The surface this antibody Fv covers is an acidic helix, the loop that follows it and a neighbouring hydrophobic patch. The target is a methylated-DNA-[protein]-cysteine S-methyltransferase DNA binding domain-containing protein from Microbacteriaceae.

Target sequence: MDEDFIEGVHAVVEGVPPGHVIAYSQVAALIGSRSARGVGRVMRYYGSALPWWRVVRSDGVVPAERAARAAAHYDAEGTPYTVTANGLRLGRAAFTD

Starting heavy and light variable domains: VH: EVQLQQSGPELVKPGASVKMSCKASGYNFLARQMHWVKQKPGQGLEWIGYINPAFDYTKYNEKFKGKATLTSDKSSSTAYMELSSLASEDSAVYYCARRGSGRRFDYWGQGTLVTVSA VL: NIMMTQSPSSLAVSAGEKVTMSCKSSQSLFSSLKKKNLLAWYQQKPGQSPKLLIYWASTRYSGVPDRFTGSGSGTDFTLTISSVQAEDLAVYYCHQSLIGYTFGGGTKLEIK

The predicted pose of the binder on its target:
């Protein structure tokens, strides 16, 4: 994986303000990237080193297997979310502009 | 080619403020952190802080909180640093530097000399 | 905060000699997530901006001559110049980026 791509993902994700989230596709767009899948791969390999809970799907859905850990971070940061049957969802108010 | 072009030297009086610029070209300005570094004449390098221009997110060395203010203008790919309440210890060359992979500073501006005259 | 100590503060050698300079950190610079020591070396020639020489303790940055060798791990790091050239007249700074960003005090290299 290209080092410049990895740095771009790190720089953007580290800069997402507490209390906000960004879509994988939006991270890719900000770095002029070819792939939201590549963003997901960087997040998978470096997840514990990055504020991984601030990077979500564009529909705001966080699946059940991550929901509890993500919610703890959202509660600490004041990020608004809704609990769902299958996890949680972040609404438009949580997304960066 | 990546370039960081800094504004020219400043001669200022104690108690005043100064705002300097660092214009970036040759890369995606929003995809990198811009860092600032102080160097007093004949002395070493001291990290001030950084800005993430995508969200105007900043972090500062505690020593420089209240002294330095970092901003950016996305449309001109320019980072700014303002130094307030200038004193003689603020006389230095100030560099902007881009963070690259591995958290290294791979490109540096030429420096802006600030001289605070009594 | 991580403190960085360089030694010696200055030295003078003849061209062609081997030079070794030390950088010590107050705590380990090894990142278990990156599997690297987040230690870099910068060269600053008179009147110029700093330039990156070495990152991850031992990896030469693009275009850096192979006479520059970084080594060490944890808290003890070394920059070696195997055969000093006249153009190597500079101050050399180590730098940690594991927790915040901290430069060492520098080692000034002069050529006799």
């Amino acid at each position: 994986m290209d080092e410049d791509f990895i740095e771009g993902v790190h720089a953007v994700v580290e800069g997402v303000p507490p209390g906000h989230v960004i879509a994988y596709s939006q991270v890719a767009a900000l770095i002029g990237s070819r792939s939201a899948r590549g963003v997901g791969r960087v997040m998978r390999y470096y997840g514990s080193a990055l504020p991984w809970w601030r990077v979500v799907r564009s529909d705001g859905v966080v699946p059940a297997e991550r929901a509890a850990r993500a919610a703890a971070h959202y509660d600490a940061e004041g990020t608004p979310y809704t609990v769902t049957a299958n996890g949680l969802r972040l609404g438009r108010a949580a997304f960066t502009d | 080619e990546v370039q960081l072009q800094q504004s020219g030297p400043e001669l200022v009086k104690p108690g005043a403020s100064v705002k300097m610029s660092c214009k970036a070209s040759g890369y995606n300005f929003l995809a990198r952190q811009m860092h600032w570094v102080k160097q007093k004449p004949g002395q070493g390098l001291e990290w001030i802080g950084y800005i993430n221009p995508a969200f105007d997110y900043t972090k500062y060395n505690e020593k420089f909180k209240g002294k330095a203010t970092l901003t950016s203008d996305k449309s001109s790919s320019t980072a700014y640093m303002e130094l307030s309440s200038l004193a003689s210890e603020d006389s230095a060359v100030y560099y902007c530097a881009r963070r690259g992979s591995g958290r290294r500073f791979d490109y540096w501006g030429q420096g802006t000399l600030v001289t605070v005259s009594a | 905060n991580i403190m960085m100590t360089q030694s010696p503060s200055s030295l003078a050698v003849s061209a062609g000699e081997k030079v070794t300079m030390s950088c010590k950190s107050s705590q380990s610079l090894f990142s278990s997530l990156k599997k690297k020591n987040l230690l870099a070396w910068y060269q600053q020639k008179p009147g110029q901006s700093p330039k990156l020489l070495i990152y991850w303790a031992s990896t030469r940055y693009s275009g850096v001559p192979d006479r520059f060798t970084g080594s060490g791990s944890g808290t003890d790091f070394t920059l070696t110049i195997s055969s000093v050239q006249a153009e190597d007249l500079a101050v050399y700074y180590c730098h940690q980026s594991l927790i915040g960003y901290t430069f060492g005090g520098g080692t000034k290299l002069e050529i006799k």

Every structure and binding effect here is computed, not measured. Binder residues are marked heavy or light and numbered sequentially along each chain. Each variant is built on, and compared with, the best design so far, the incumbent.

The first replacement is heavy Y57R, in CDR-H2, where the tyrosine rests against target G15. The mutant shows enhanced predicted binding and becomes the incumbent. The arginine keeps that contact and hydrogen-bonds to the backbone of target E14 and V16. These bonds probably outweigh its proximity to the positive target R54 and the packing heavy F55 loses with target I22 and L30.

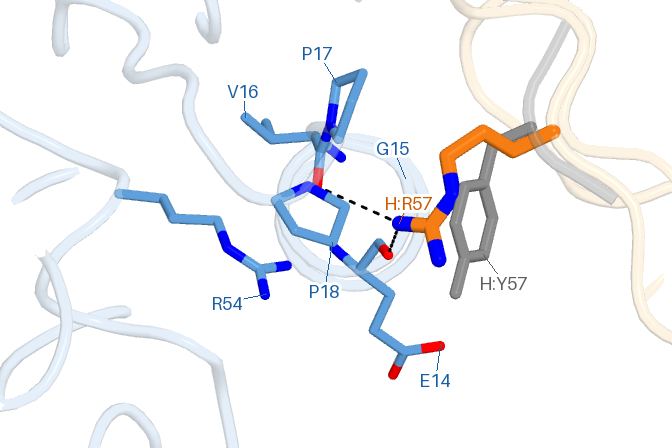
Heavy Y57R beside target E14 through P18 and R54, with the old side chain gray, the new one orange and target residues blue. Only one of the repeated predictions is pictured each time, with dashes for its possible hydrogen bonds; only those that persist from model to model count as bonds in the text.

Heavy L30F enlarges a CDR-H1 leucine that only grazes target V12 and L30. With this replacement, predicted binding weakens, so leucine stays. The ring engages the target no more closely, and heavy N52 loses contact with target G15, suggesting that the bulk merely disturbs its neighbours.

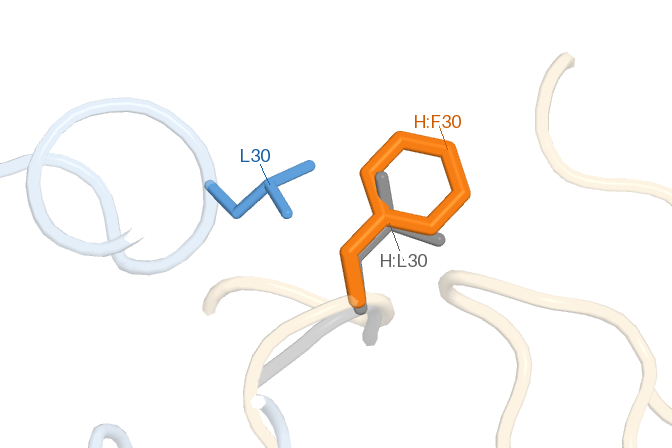
Heavy L30F beside target L30.

The next variant combines heavy A31M, at an alanine touching target I31, with light Y55E, at a framework tyrosine hydrogen-bonded to target E3. Modelled affinity decreases sharply relative to the incumbent, and neither is kept. The complex cannot be placed reliably. Crowding by methionine and repulsion between glutamates are both plausible causes.

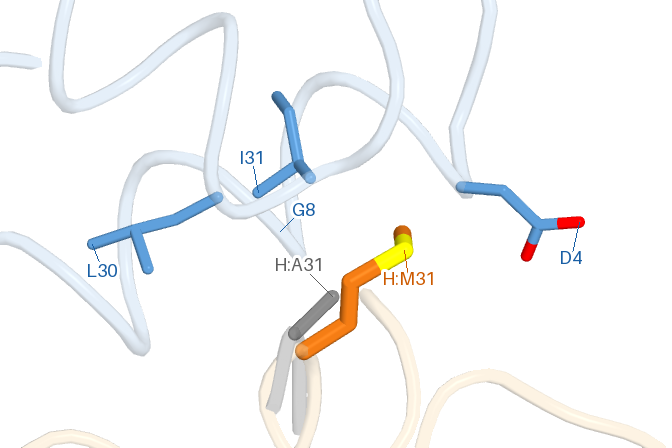
Heavy A31M with target D4, G8, L30 and I31.

Heavy G100Y puts a ring on a CDR-H3 glycine that just brushes target E7. Following this replacement, predicted binding is greatly reduced, and glycine stays. The contacts don't explain it: the tyrosine lies against target E3 and D4 and hydrogen-bonds to the latter. Possibly the loop needs glycine's backbone freedom.

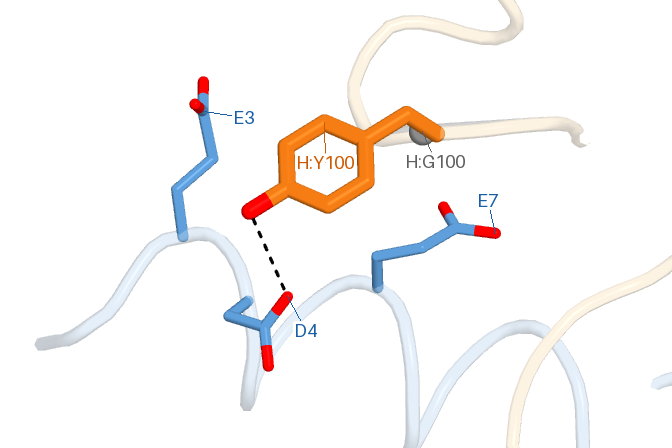
Heavy G100Y with target E3, D4 and E7.

Heavy R99P and S101L together replace an arginine salt-bridged to target E7 and E14 and a serine touching target E3. Their predicted affinity trails the incumbent's by a wide margin, and both are dropped. No dependable pose emerges. Proline removes a complementary charge and constrains the backbone, a likely cost, though the leucine may contribute.

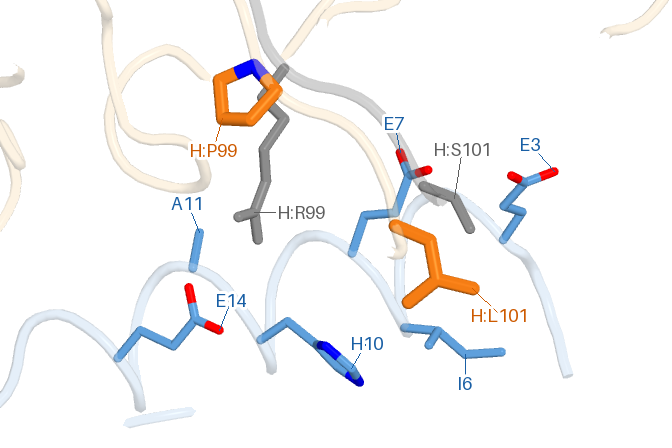
Heavy R99P and S101L with target E3, E7, H10 and E14.

Light Y55A removes the tyrosine's hydrogen bond to target E3. Predicted binding is about preserved in this mutant, and the incumbent stands. Alanine makes no lasting target contact, so the bond looks dispensable, and its loss alone is unlikely to explain the earlier result involving light Y55E.

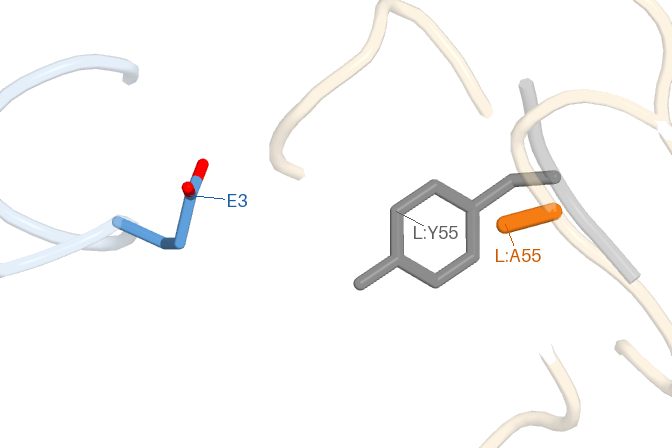
Light Y55A beside target E3.

Heavy A31G trims the alanine that sits against target I31. With glycine, predicted binding improves, giving a new incumbent. Its backbone hydrogen-bonds to that of target L30, a residue heavy L30 and A54 now also contact. Heavy N28 trades its own bond there for packing against target I31. Losing the methyl probably lets the loop settle closer.

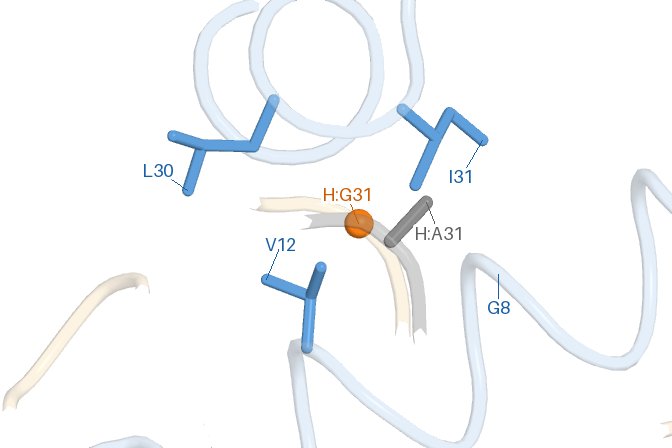
Heavy A31G with target G8, V12, L30 and I31.

Heavy G100L changes the glycine skimming target E7, while light L33I changes a CDR-L1 leucine lying against target S48 and A49. This variant's computed affinity falls far below the incumbent's, so it is set aside. Its pose is too uncertain to read contacts from, but the heavy G100Y result casts suspicion on losing the glycine.

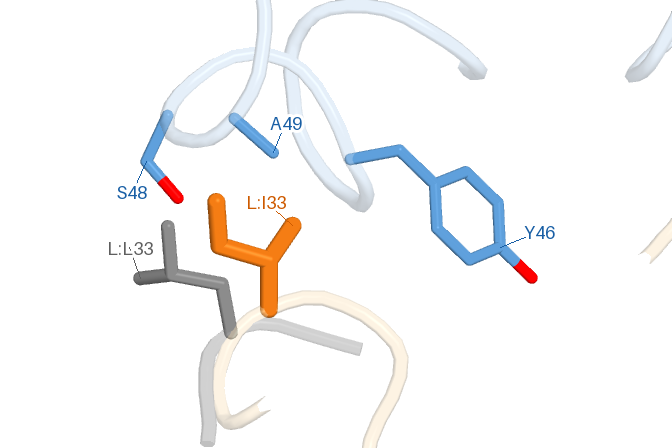
Light L33I, laid onto the earlier design's pose, with target Y46, S48 and A49.

Heavy R57I replaces an arginine that by now touches target P17 and hydrogen-bonds to the backbone of target E14, G15 and V16. Following the change, modelled binding is much reduced, and arginine stays. Isoleucine scarcely reaches target G15 and P17, and its side chain cannot donate hydrogen bonds, which likely accounts for the loss.

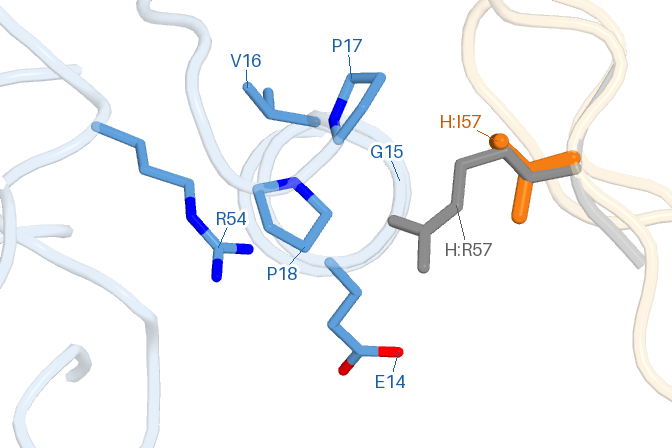
Heavy R57I with target E14 through P18 and R54.

Heavy N28S and P53I come together; the asparagine contacts target I31, while the proline has no persistent partner on the target. The predicted affinity they confer exceeds the incumbent's, and both carry forward. Serine keeps the packing and hydrogen-bonds to the backbone of target L30, whereas isoleucine makes no steady contact. Target D4 gains a salt bridge from heavy R98 and a bond to its backbone from heavy R32, while heavy R57 lets go of target E14. The added polar contacts may explain the gain, but neither replacement can be credited alone.

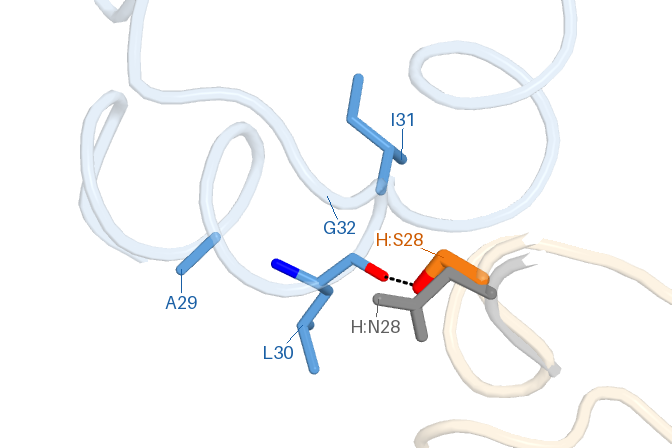
Heavy N28S with target A29, L30, I31 and G32.

Heavy R103K alters a CDR-H3 arginine salt-bridged to target E14. The mutant's predicted binding is essentially preserved, and the incumbent remains. Lysine hardly reaches the glutamate, but it retains the charge, and heavy R99 still pairs with target E14, which may be enough.

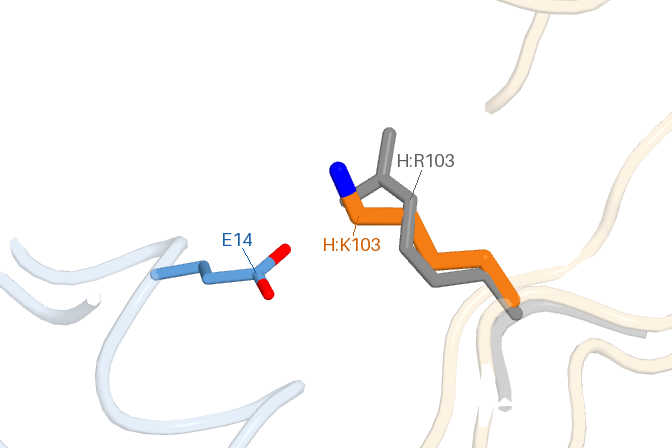
Heavy R103K beside target E14.

Light L33I now appears alone, at a leucine contacting target A49. With it, predicted binding holds steady, and the incumbent is unchanged. Isoleucine makes the same contact. This points to heavy G100L as the problem in the earlier pair, although the background has since changed.

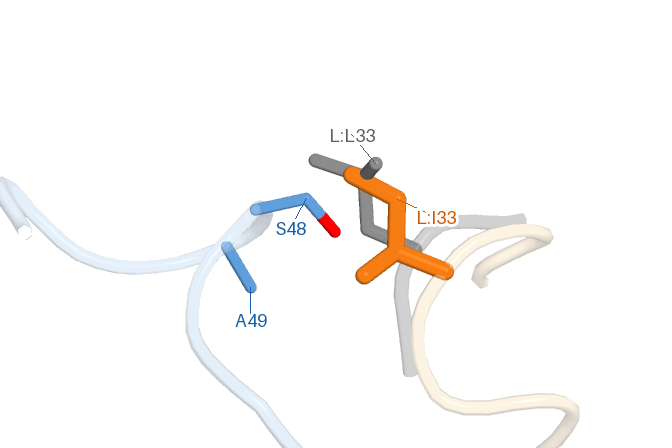
Light L33I with target S48 and A49.

Heavy R57Y and S101P replace the arginine bonded to the backbone of target G15 and V16 and the serine against target E3. The variant's expected affinity is lower than the incumbent's, so neither is adopted. Proline contacts target E3, D4 and E7, but tyrosine only grazes target G15, and the links from heavy R98 to target D4 and light Y55 to target E3 disappear. Given the first variant, losing the arginine probably contributes.

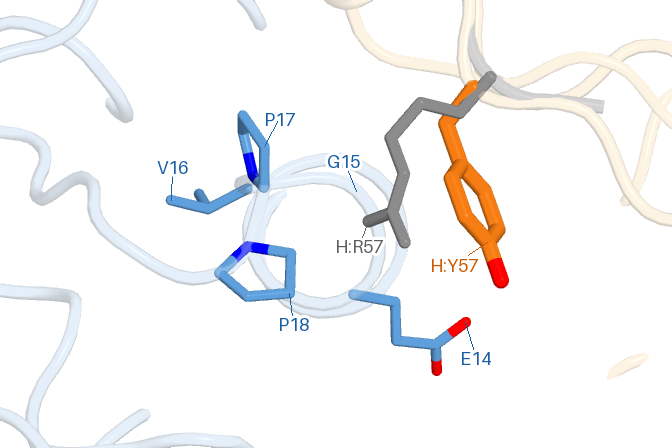
Heavy R57Y with target E14 through P18.

Heavy N52V with R57Y changes that same arginine and an asparagine hydrogen-bonded to the backbone of target A11. Following these replacements, predicted binding is strongly reduced, and both are discarded. Each new side chain leans on target G15 without bonding to the backbone, and target D4 loses the contacts it recently gained. Packing seems a poor substitute here, though valine's share is not isolated.

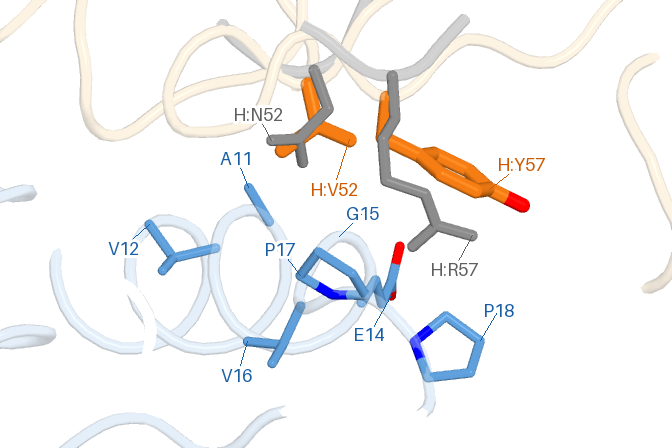
Heavy N52V and R57Y with target A11, V12 and E14 through P18.

Heavy Q33V replaces a CDR-H1 glutamine hydrogen-bonded to target E14. Its modelled affinity roughly equals that of the incumbent, which stays. Valine sits against target A11, perhaps offsetting the missing bond and the packing lost by heavy A54, R57 and S101.

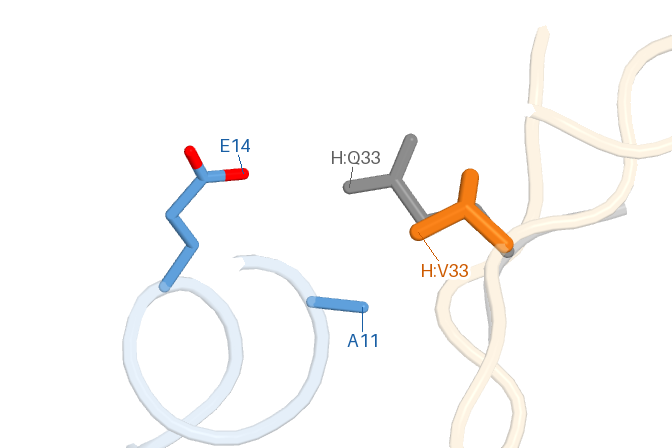
Heavy Q33V with target A11 and E14.

Heavy A54L and R57N change an alanine touching target L30 and the arginine lying along target G15 to P17. This mutant's predicted binding is greatly diminished, and it is not kept. Leucine still contacts target L30, but the shorter asparagine bonds only to the backbone of target G15, and heavy L30 and G31 lose their hold on target L30. Reduced reach and crowding could both be involved.

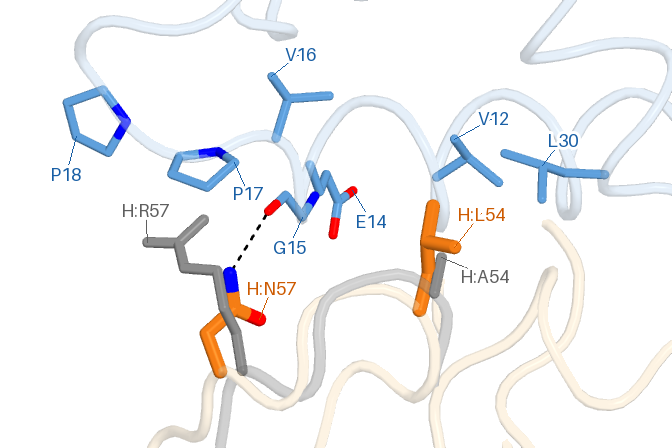
Heavy A54L and R57N with target V12, E14 through P18 and L30.

The best design overall carries heavy N28S, A31G, P53I and Y57R. It is predicted to bind far better than the start, with a confidently modelled interface.

Its sequence: VH: EVQLQQSGPELVKPGASVKMSCKASGYSFLGRQMHWVKQKPGQGLEWIGYINIAFDRTKYNEKFKGKATLTSDKSSSTAYMELSSLASEDSAVYYCARRGSGRRFDYWGQGTLVTVSA VL: NIMMTQSPSSLAVSAGEKVTMSCKSSQSLFSSLKKKNLLAWYQQKPGQSPKLLIYWASTRYSGVPDRFTGSGSGTDFTLTISSVQAEDLAVYYCHQSLIGYTFGGGTKLEIK

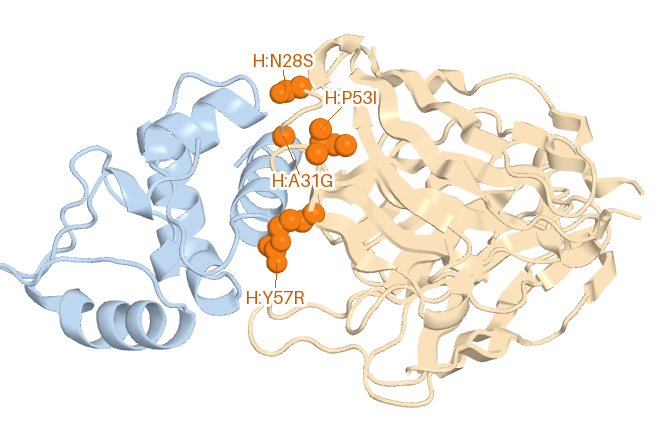
The final complex, with the target pale blue, the binder pale orange and side chains that differ from the start as orange spheres.

Against this target, the predictions favor hydrogen bonds to exposed backbone. The clearest case is heavy 57, where arginine's long donor side chain reaches target G15 and V16, and every variant with tyrosine, isoleucine or asparagine fares worse. Heavy N52 likewise bonds to target A11. Near target L30 they favor small residues: glycine at heavy 31, and serine at heavy 28 as tested alongside heavy I53. Heavy F55 supplies aromatic packing around target V12, V16 and P17, though it is never varied.

Along the acidic helix, the favored design keeps positive side chains, with heavy R32, R98, R99, R103 and R104 meeting target E3, D4, E7 and E14. Heavy Q33V and R103K and light L33I and Y55A are each tolerated. The predictions argue against bulk at heavy 30 and 100 and, less certainly because they come in pairs, against larger residues at heavy 31 and 54, losing heavy N52 or R99, or placing an acid near target E3. Extra contacts alone, as heavy G100Y shows, do not guarantee better predicted binding.